# Mutating a minibinder against an AraC-family regulator

The target was an AraC-family transcriptional regulator from Conexibacter, possibly a single domain of it. All structures and binding changes below were computed, and none was checked by measurement.

Target sequence: MQRPDTVHTRTQLYARAIEIVEREHGTQIEIDAVAARLTTSRRQLQRAFTEIGRTTFRRHLTAVRMANAARLLTDPSLTVGAVARRVGYSQQAQFAKSFRAHFGSLPSEYRRERIVVAVR

Starting minibinder: SEKERALNLYFELEDAVDMHPDDFERAKRIGQEVLSQPGLSALLLRNVKETLYDQFGKNPEFRARISRMMEKGEREFRERQAQ

The predicted pose of the binder on its target:
């Protein structure tokens, strides 16, 4: 059972952390750097994610990256590789694996159906 | 339409790279087919180049082969535009 002031502190920490992740998911963002910017420890930041967010830093970062990738894939001027780089992946193969794990289809399969429908 | 067929064939290139990221020969073959399409656009030409270089361009042999293919494709594209 947590004290009220501890819950308030972790809630603010979590809120600030997700804002950073949402703005900076396209970079090589790491939990240690985020923790330092928020004047906290890695351990305390992980606790904020698990206790308030019911997730982990990495799972949240992946989810943000995948949601943004899905949006960018509807733009026919971007290659799959370009989308991968914009959401923080240096290798298209790793991006494709993560995307398939998250959405159930490869990025190329995902976009093909959506772009073809829009062109017609 | 010719544009729609060229776009669909380009999507087959993206499929090949996603499903077979180590198979340069498959990707190059499909890329060549895209470059031969009468519906080829400047956008698709650029996207073929980018897709192949991004996946295979770190290998010097593959990079040289992509470069030769793209030089030919770009030249032929310019010639069609000039007619």
């Amino acid at each position: 059972m947590q004290r009220p002031d501890t819950v308030h502190t972790r809630t603010q920490l979590y809120a600030r952390a997700i804002e950073i992740v949402e703005r900076e998911h396209g970079t090589q963002i790491e939990i240690d750097a985020v923790a330092a910017r928020l004047t906290t420890s890695r351990r305390q930041l992980q606790r904020a994610f698990t206790e308030i967010g019911r997730t982990t830093f990495r799972r949240h970062l992946t989810a943000v990256r995948m949601a943004n990738a899905a949006r960018l894939l509807t733009d026919p001027s971007l290659t799959v590789g370009a989308v991968a780089r914009r959401v923080g992946y240096s290798q298209q193969a790793q991006f494709a694996k993560s995307f398939r794990a998250h959405f159930g289809s490869l990025p190329s399969e995902y976009r093909r159906e959506r772009i073809v429908v829009a062109v017609r | 339409s010719e544009k729609e067929r060229a776009l669909n064939l380009y999507f087959e290139l993206e499929d090949a790279v996603d499903m077979h990221p180590d198979d340069f020969e498959r990707a190059k073959r499909i890329g060549q087919e895209v470059l031969s399409q009468p519906g080829l656009s400047a956008l698709l030409l650029r996207n073929v180049k980018e897709t192949l270089y991004d996946q295979f361009g770190k290998n010097p042999e593959f990079r040289a082969r992509i470069s030769r293919m793209m030089e030919k494709g770009e030249r032929e594209f310019r010639e069609r535009q000039a007619q």

The binder engaged through two helices. On helix 1, Phe11, Glu14, Asp15, Asp18 and Met19 faced target Val80, Gln92 and the stretch from Leu106 to Val116. On helix 3, Leu43, Asn47, Glu50 and Asp54 met target Ser77, Thr79 and Arg85. Each trial mutated the best design so far, called the parent.

## Trial 1

Glu14→Arg replaced a glutamate that packed on target Val80 and formed a salt bridge with Arg111. Our model estimated that this greatly diminished binding. No reliable pose emerged, probably because a positive charge now faced Arg111.

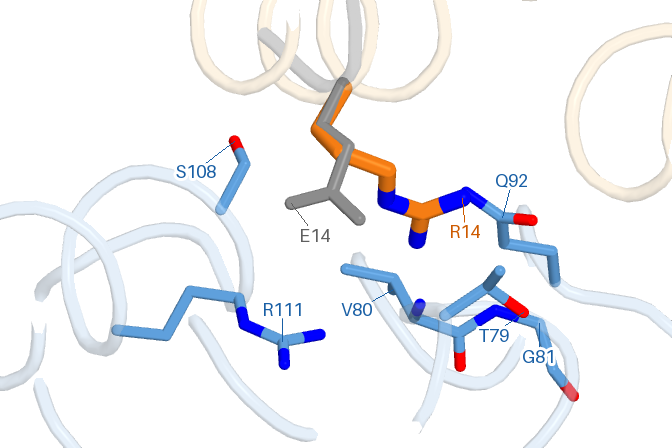
Glu14→Arg overlaid on the parent's pose near Val80 and Arg111, with the old side chain gray, the new one orange and target residues blue. These views use one predicted model apiece and draw its polar contacts as dashes; some don't hold up in repeat predictions, and the text doesn't count them.

## Trial 2

Glu14→Leu changed the same residue, while Asn47→His replaced a side chain resting on target Thr79. With both, engagement was predicted to be severely impaired. The binder could not be placed confidently. Leucine cannot pair with Arg111, but the histidine may also have contributed.

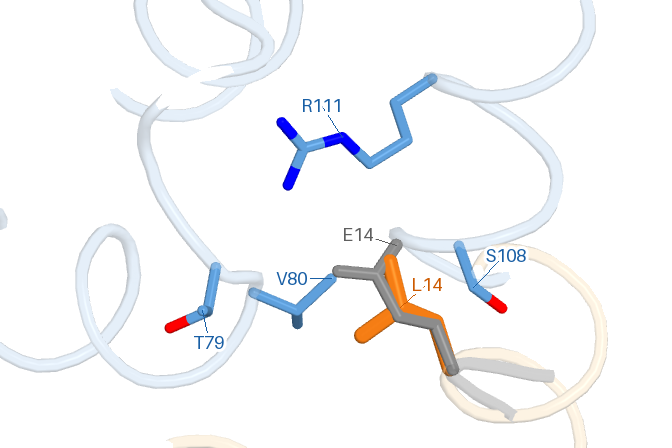
Glu14→Leu overlaid on the parent's pose near target Val80 and Arg111.

## Trial 3

Asp54→Tyr replaced a salt-bridge partner of target Arg85. The predicted outcome was a loss of engagement. Tyrosine packed against target Gly81, Arg85 and Gln92 and hydrogen-bonded to the backbone of Tyr89 and Ser90, yet this apparently did not repay the lost charge pair.

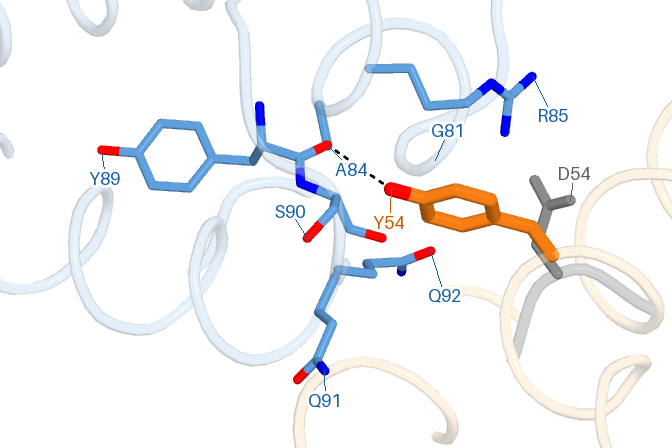
Asp54→Tyr beside target Arg85, Tyr89, Ser90 and Gln92.

## Trial 4

Phe11→Tyr altered a ring lying against target Arg112, Ile115 and Val116, and Val34→Ala shortened a helix 2 residue with no steady target contact. Computed affinity fell relative to the parent. Tyr11 kept only Ile115, and Ala34 stayed off the interface. Either reduced packing or a change within the binder could have been responsible.

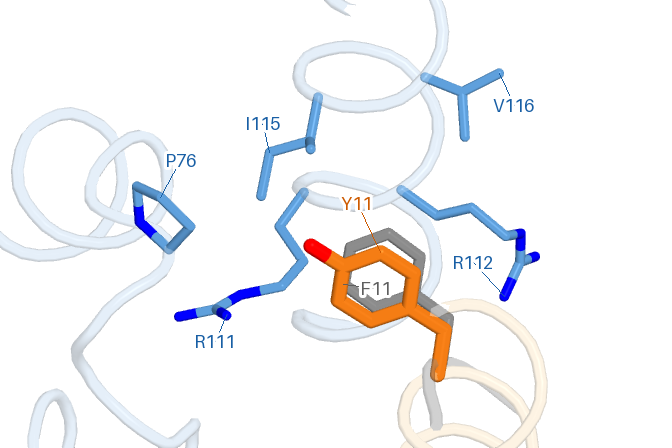
Phe11→Tyr near target Arg112, Ile115 and Val116.

## Trial 5

Asn8→Glu changed a residue that grazed target Val116, and Asn47→Gln lengthened the amide on Thr79. Under these mutations, predicted binding was far worse. With no dependable pose, the cause remained unclear, although both pairs that altered Asn47 had now fared badly.

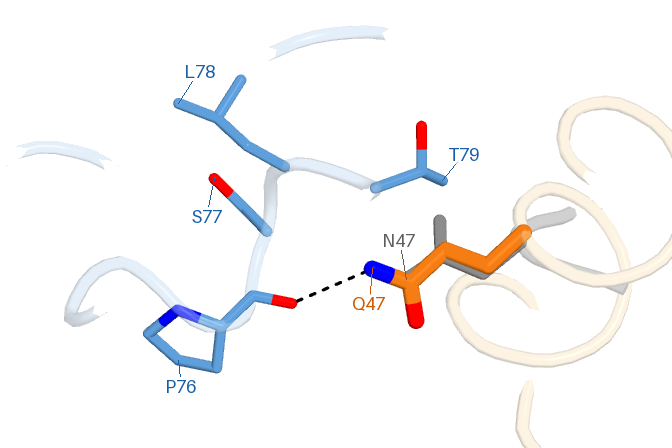
Asn47→Gln near target Pro76, Ser77 and Thr79.

## Trial 6

Asp15→Tyr replaced an aspartate that hydrogen-bonded to target Ser108 and paired with Arg112. When it was modeled, the complex was strongly stabilized. Tyrosine packed on target Leu106 and Glu109, while binder Asp18 lost its hydrogen bond to Gln92. The gain may have come from removing a negative charge near Glu109, from the ring's packing, or both. This variant became the parent.

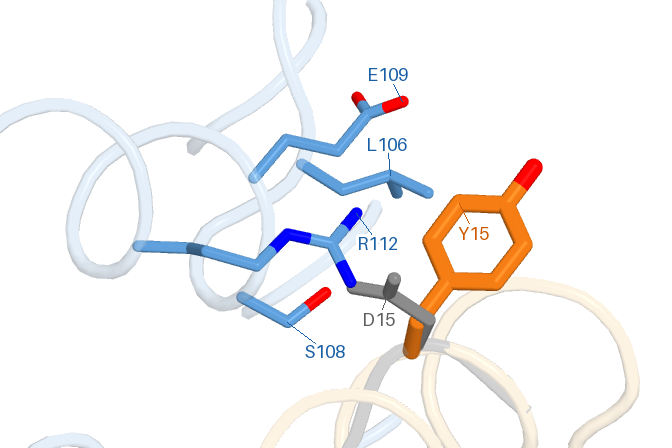
Asp15→Tyr among target Leu106, Ser108, Glu109 and Arg112.

## Trial 7

Glu14→Ser shortened the residue that paired with target Arg111, packed on Val80 and, in this parent, hydrogen-bonded to the Val80 backbone. Tyr15→Trp enlarged the ring on Leu106 and Glu109. Our model estimated that together they sharply diminished binding. Serine only brushed Val80 and Ser108, and tryptophan packed on and hydrogen-bonded to Glu109 but left Leu106. Losing Glu14 was the likelier cause given earlier trials, though it was not isolated here.

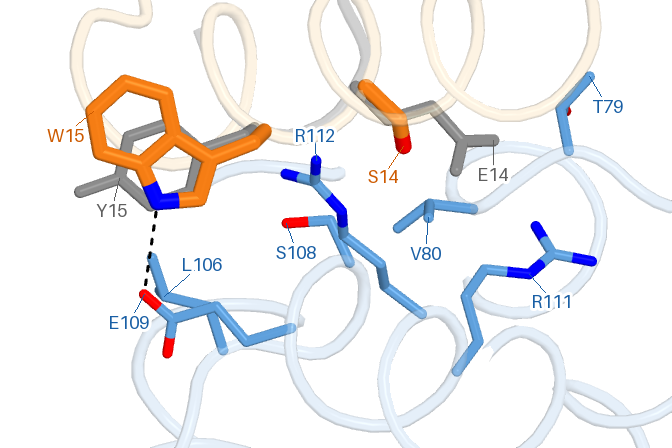
Tyr15→Trp and Glu14→Ser near target Val80, Leu106, Glu109 and Arg111.

## Trial 8

Tyr15→Gln removed the ring from target Leu106 and Glu109, and Leu43→Met changed a residue packed on Ser77. Engagement was predicted to be roughly preserved. Glutamine hydrogen-bonded to target Arg112 and methionine reached Pro76 as well as Ser77, while binder Met19 lost Leu106. Position 15 may therefore need neutrality more than a ring, unless methionine masked a loss. The parent was kept.

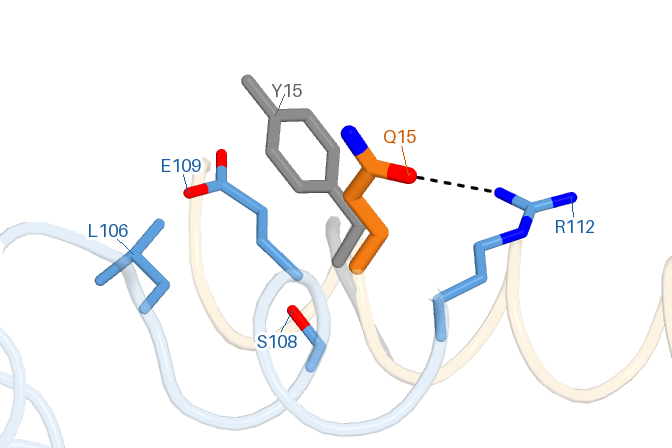
Tyr15→Gln near target Leu106, Glu109 and Arg112.

## Trial 9

Phe11→Tyr was tried alone, on a ring now packed against target Arg111, Arg112 and Ile115. The predicted outcome was essentially no change. Tyrosine packed only on Arg112, so this site seemed to tolerate some rearrangement. That cast suspicion on Val34→Ala in trial 4, although the parents differed. Phe11 was retained.

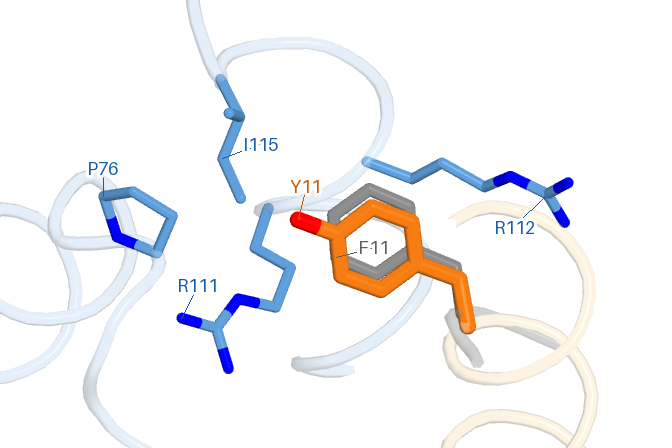
Phe11→Tyr near target Arg111, Arg112 and Ile115.

## Trial 10

Leu43→Ile reshaped the residue on target Ser77. Glu50→Phe replaced a glutamate that packed on and hydrogen-bonded to Thr79 and paired with Arg85. For this variant, computed affinity dropped. Isoleucine still touched Ser77 and phenylalanine still touched Thr79, but the hydrogen bond and salt bridge were gone, which plausibly explained the drop.

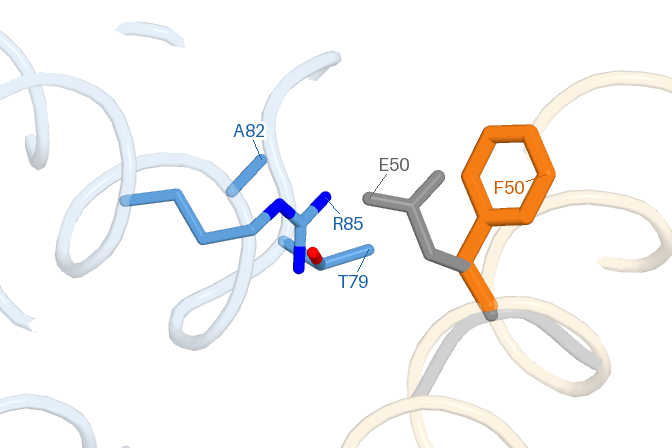
Glu50→Phe beside target Thr79, Ala82 and Arg85.

## Trial 11

Asn8→Gly changed a residue with no steady contact in this parent. Asp18→Ser shortened one that packed on target Leu106 and hydrogen-bonded to the side chain and backbone of Ser108. Under the pair, predicted binding was better. The Gly8 backbone hydrogen-bonded to target Arg112. Target Gln92 gained hydrogen bonds from Ser18 and the Glu14 backbone, along with packing from binder Val17. Smaller side chains may have let helix 1 settle closer, though neither mutation could be credited separately. Both were carried into the new parent.

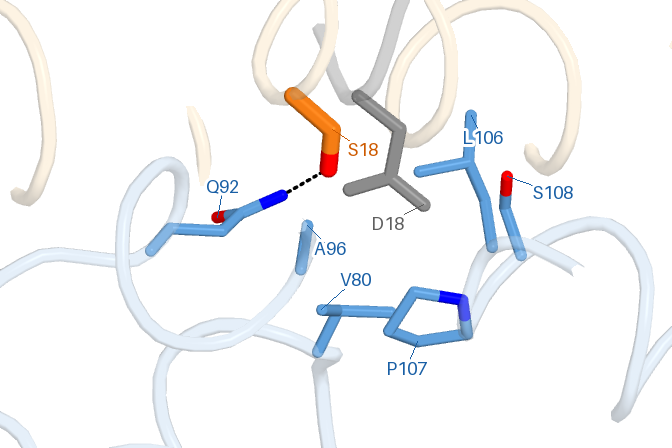
Asp18→Ser near target Gln92, Leu106 and Ser108.

## Trial 12

Ser18→Leu removed the hydroxyl bonded to target Gln92, and Leu43→Val shortened a residue now touching Pro76 and Ser77. When these were modeled, the complex was destabilized. Leu18 packed on Gln92 and Leu106, and Val43 kept only Ser77. Binder Glu14 and Val17 lost Gln92, and binder Pro21 lost its packing on Ala93. Leucine's bulk may have held helix 1 away, with valine possibly adding to the loss.

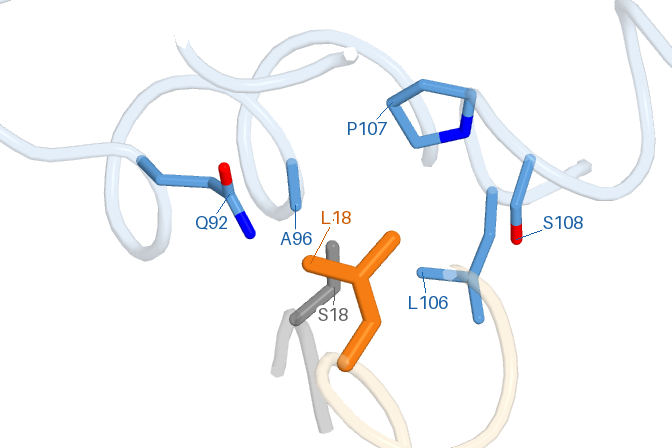
Ser18→Leu near target Gln92, Ala96 and Leu106.

## Trial 13

Glu50→His replaced the glutamate that linked target Thr79 and Arg85. Our model estimated that it diminished binding. Histidine made only glancing contact with Thr79, and binder Gly8 lost its bond to Arg112. Together with trial 10, this suggested that a ring could not substitute for the carboxylate.

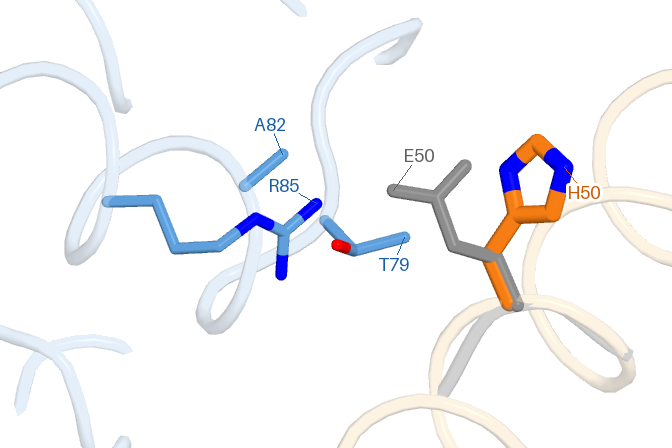
Glu50→His beside target Thr79 and Arg85.

## Trial 14

Pro21→Leu changed a loop residue resting on target Ala93. With leucine there, engagement was predicted to be greatly impaired. The pose shifted, Leu21 found no steady contact, and binder Glu14 and Val17 lost Gln92. Proline's rigidity may have shaped the loop after helix 1 to fit the target.

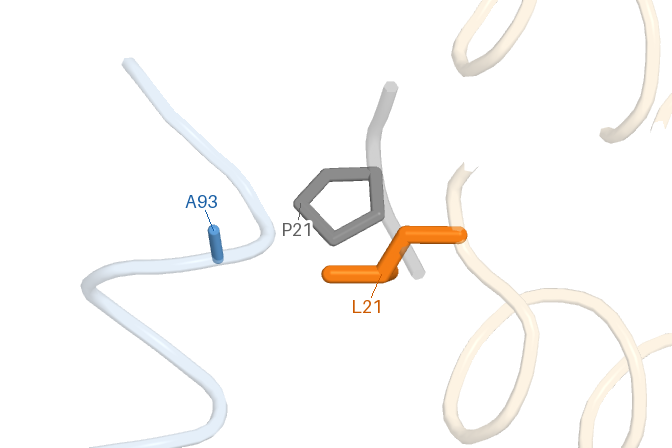
Pro21→Leu near target Ala93.

## Trial 15

Leu7→Ala trimmed a residue that skimmed target Ile115, and Glu14→Phe replaced the glutamate engaging Val80, Gln92 and Arg111. The predicted outcome was a large loss. No trustworthy pose was found. Leu7→Ala may have contributed, but every variant lacking Glu14 had suffered heavily, pointing to its carboxylate.

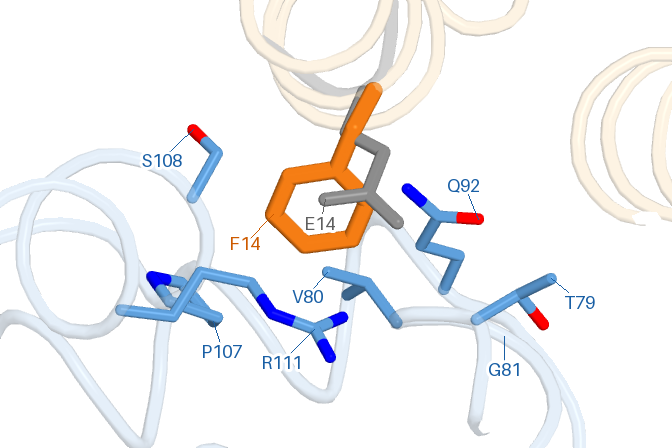
Leu7→Ala's companion mutation, Glu14→Phe, overlaid on the parent's pose near target Val80, Gln92 and Arg111.

## Trial 16

Pro21→Val changed the proline on target Ala93, and Leu43→Tyr enlarged the residue on Pro76 and Ser77. Computed affinity fell steeply, and the pose was again uncertain. Losing proline could have sufficed, as in trial 14, but crowding by tyrosine could not be excluded.

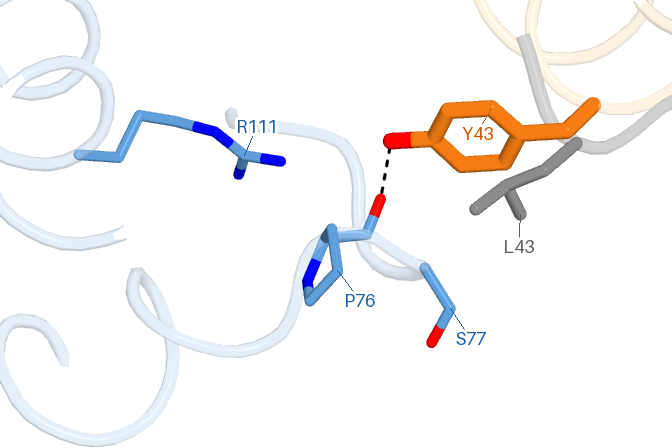
Leu43→Tyr near target Pro76 and Ser77.

## The best design

The trial 11 variant, carrying Asn8→Gly, Asp15→Tyr and Asp18→Ser, was the best overall. It had a confidently modeled interface and was predicted to bind far better than the start.

Final sequence: SEKERALGLYFELEYAVSMHPDDFERAKRIGQEVLSQPGLSALLLRNVKETLYDQFGKNPEFRARISRMMEKGEREFRERQAQ

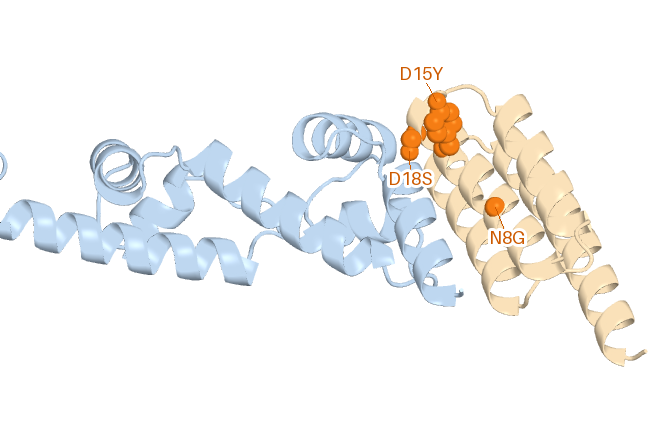
The final complex, with the target pale blue, the binder pale orange and side chains differing from the start as orange spheres.

## What this target wants

The predictions favored acidic binder residues facing the target's arginines: above all Glu14 at Arg111 and Val80, then Glu50 at Thr79 and Arg85, and Asp54 at Arg85. Position 15, near target Glu109, did better with neutral tyrosine than with aspartate, and glutamine appeared tolerable. Small, polar Ser18 at target Gln92 was favored in combination with Gly8 at Arg112.

For packing, they favored Pro21 on target Ala93, phenylalanine or tyrosine at position 11 near Arg112, and leucine or perhaps methionine at position 43 on Pro76 and Ser77. Asn47, beside target Pro76 and Thr79, seemed worth keeping, though it was never changed alone.

The changes to avoid were replacing Glu14 or Pro21, putting rings at positions 50 or 54 and, less certainly, adding bulk at position 18.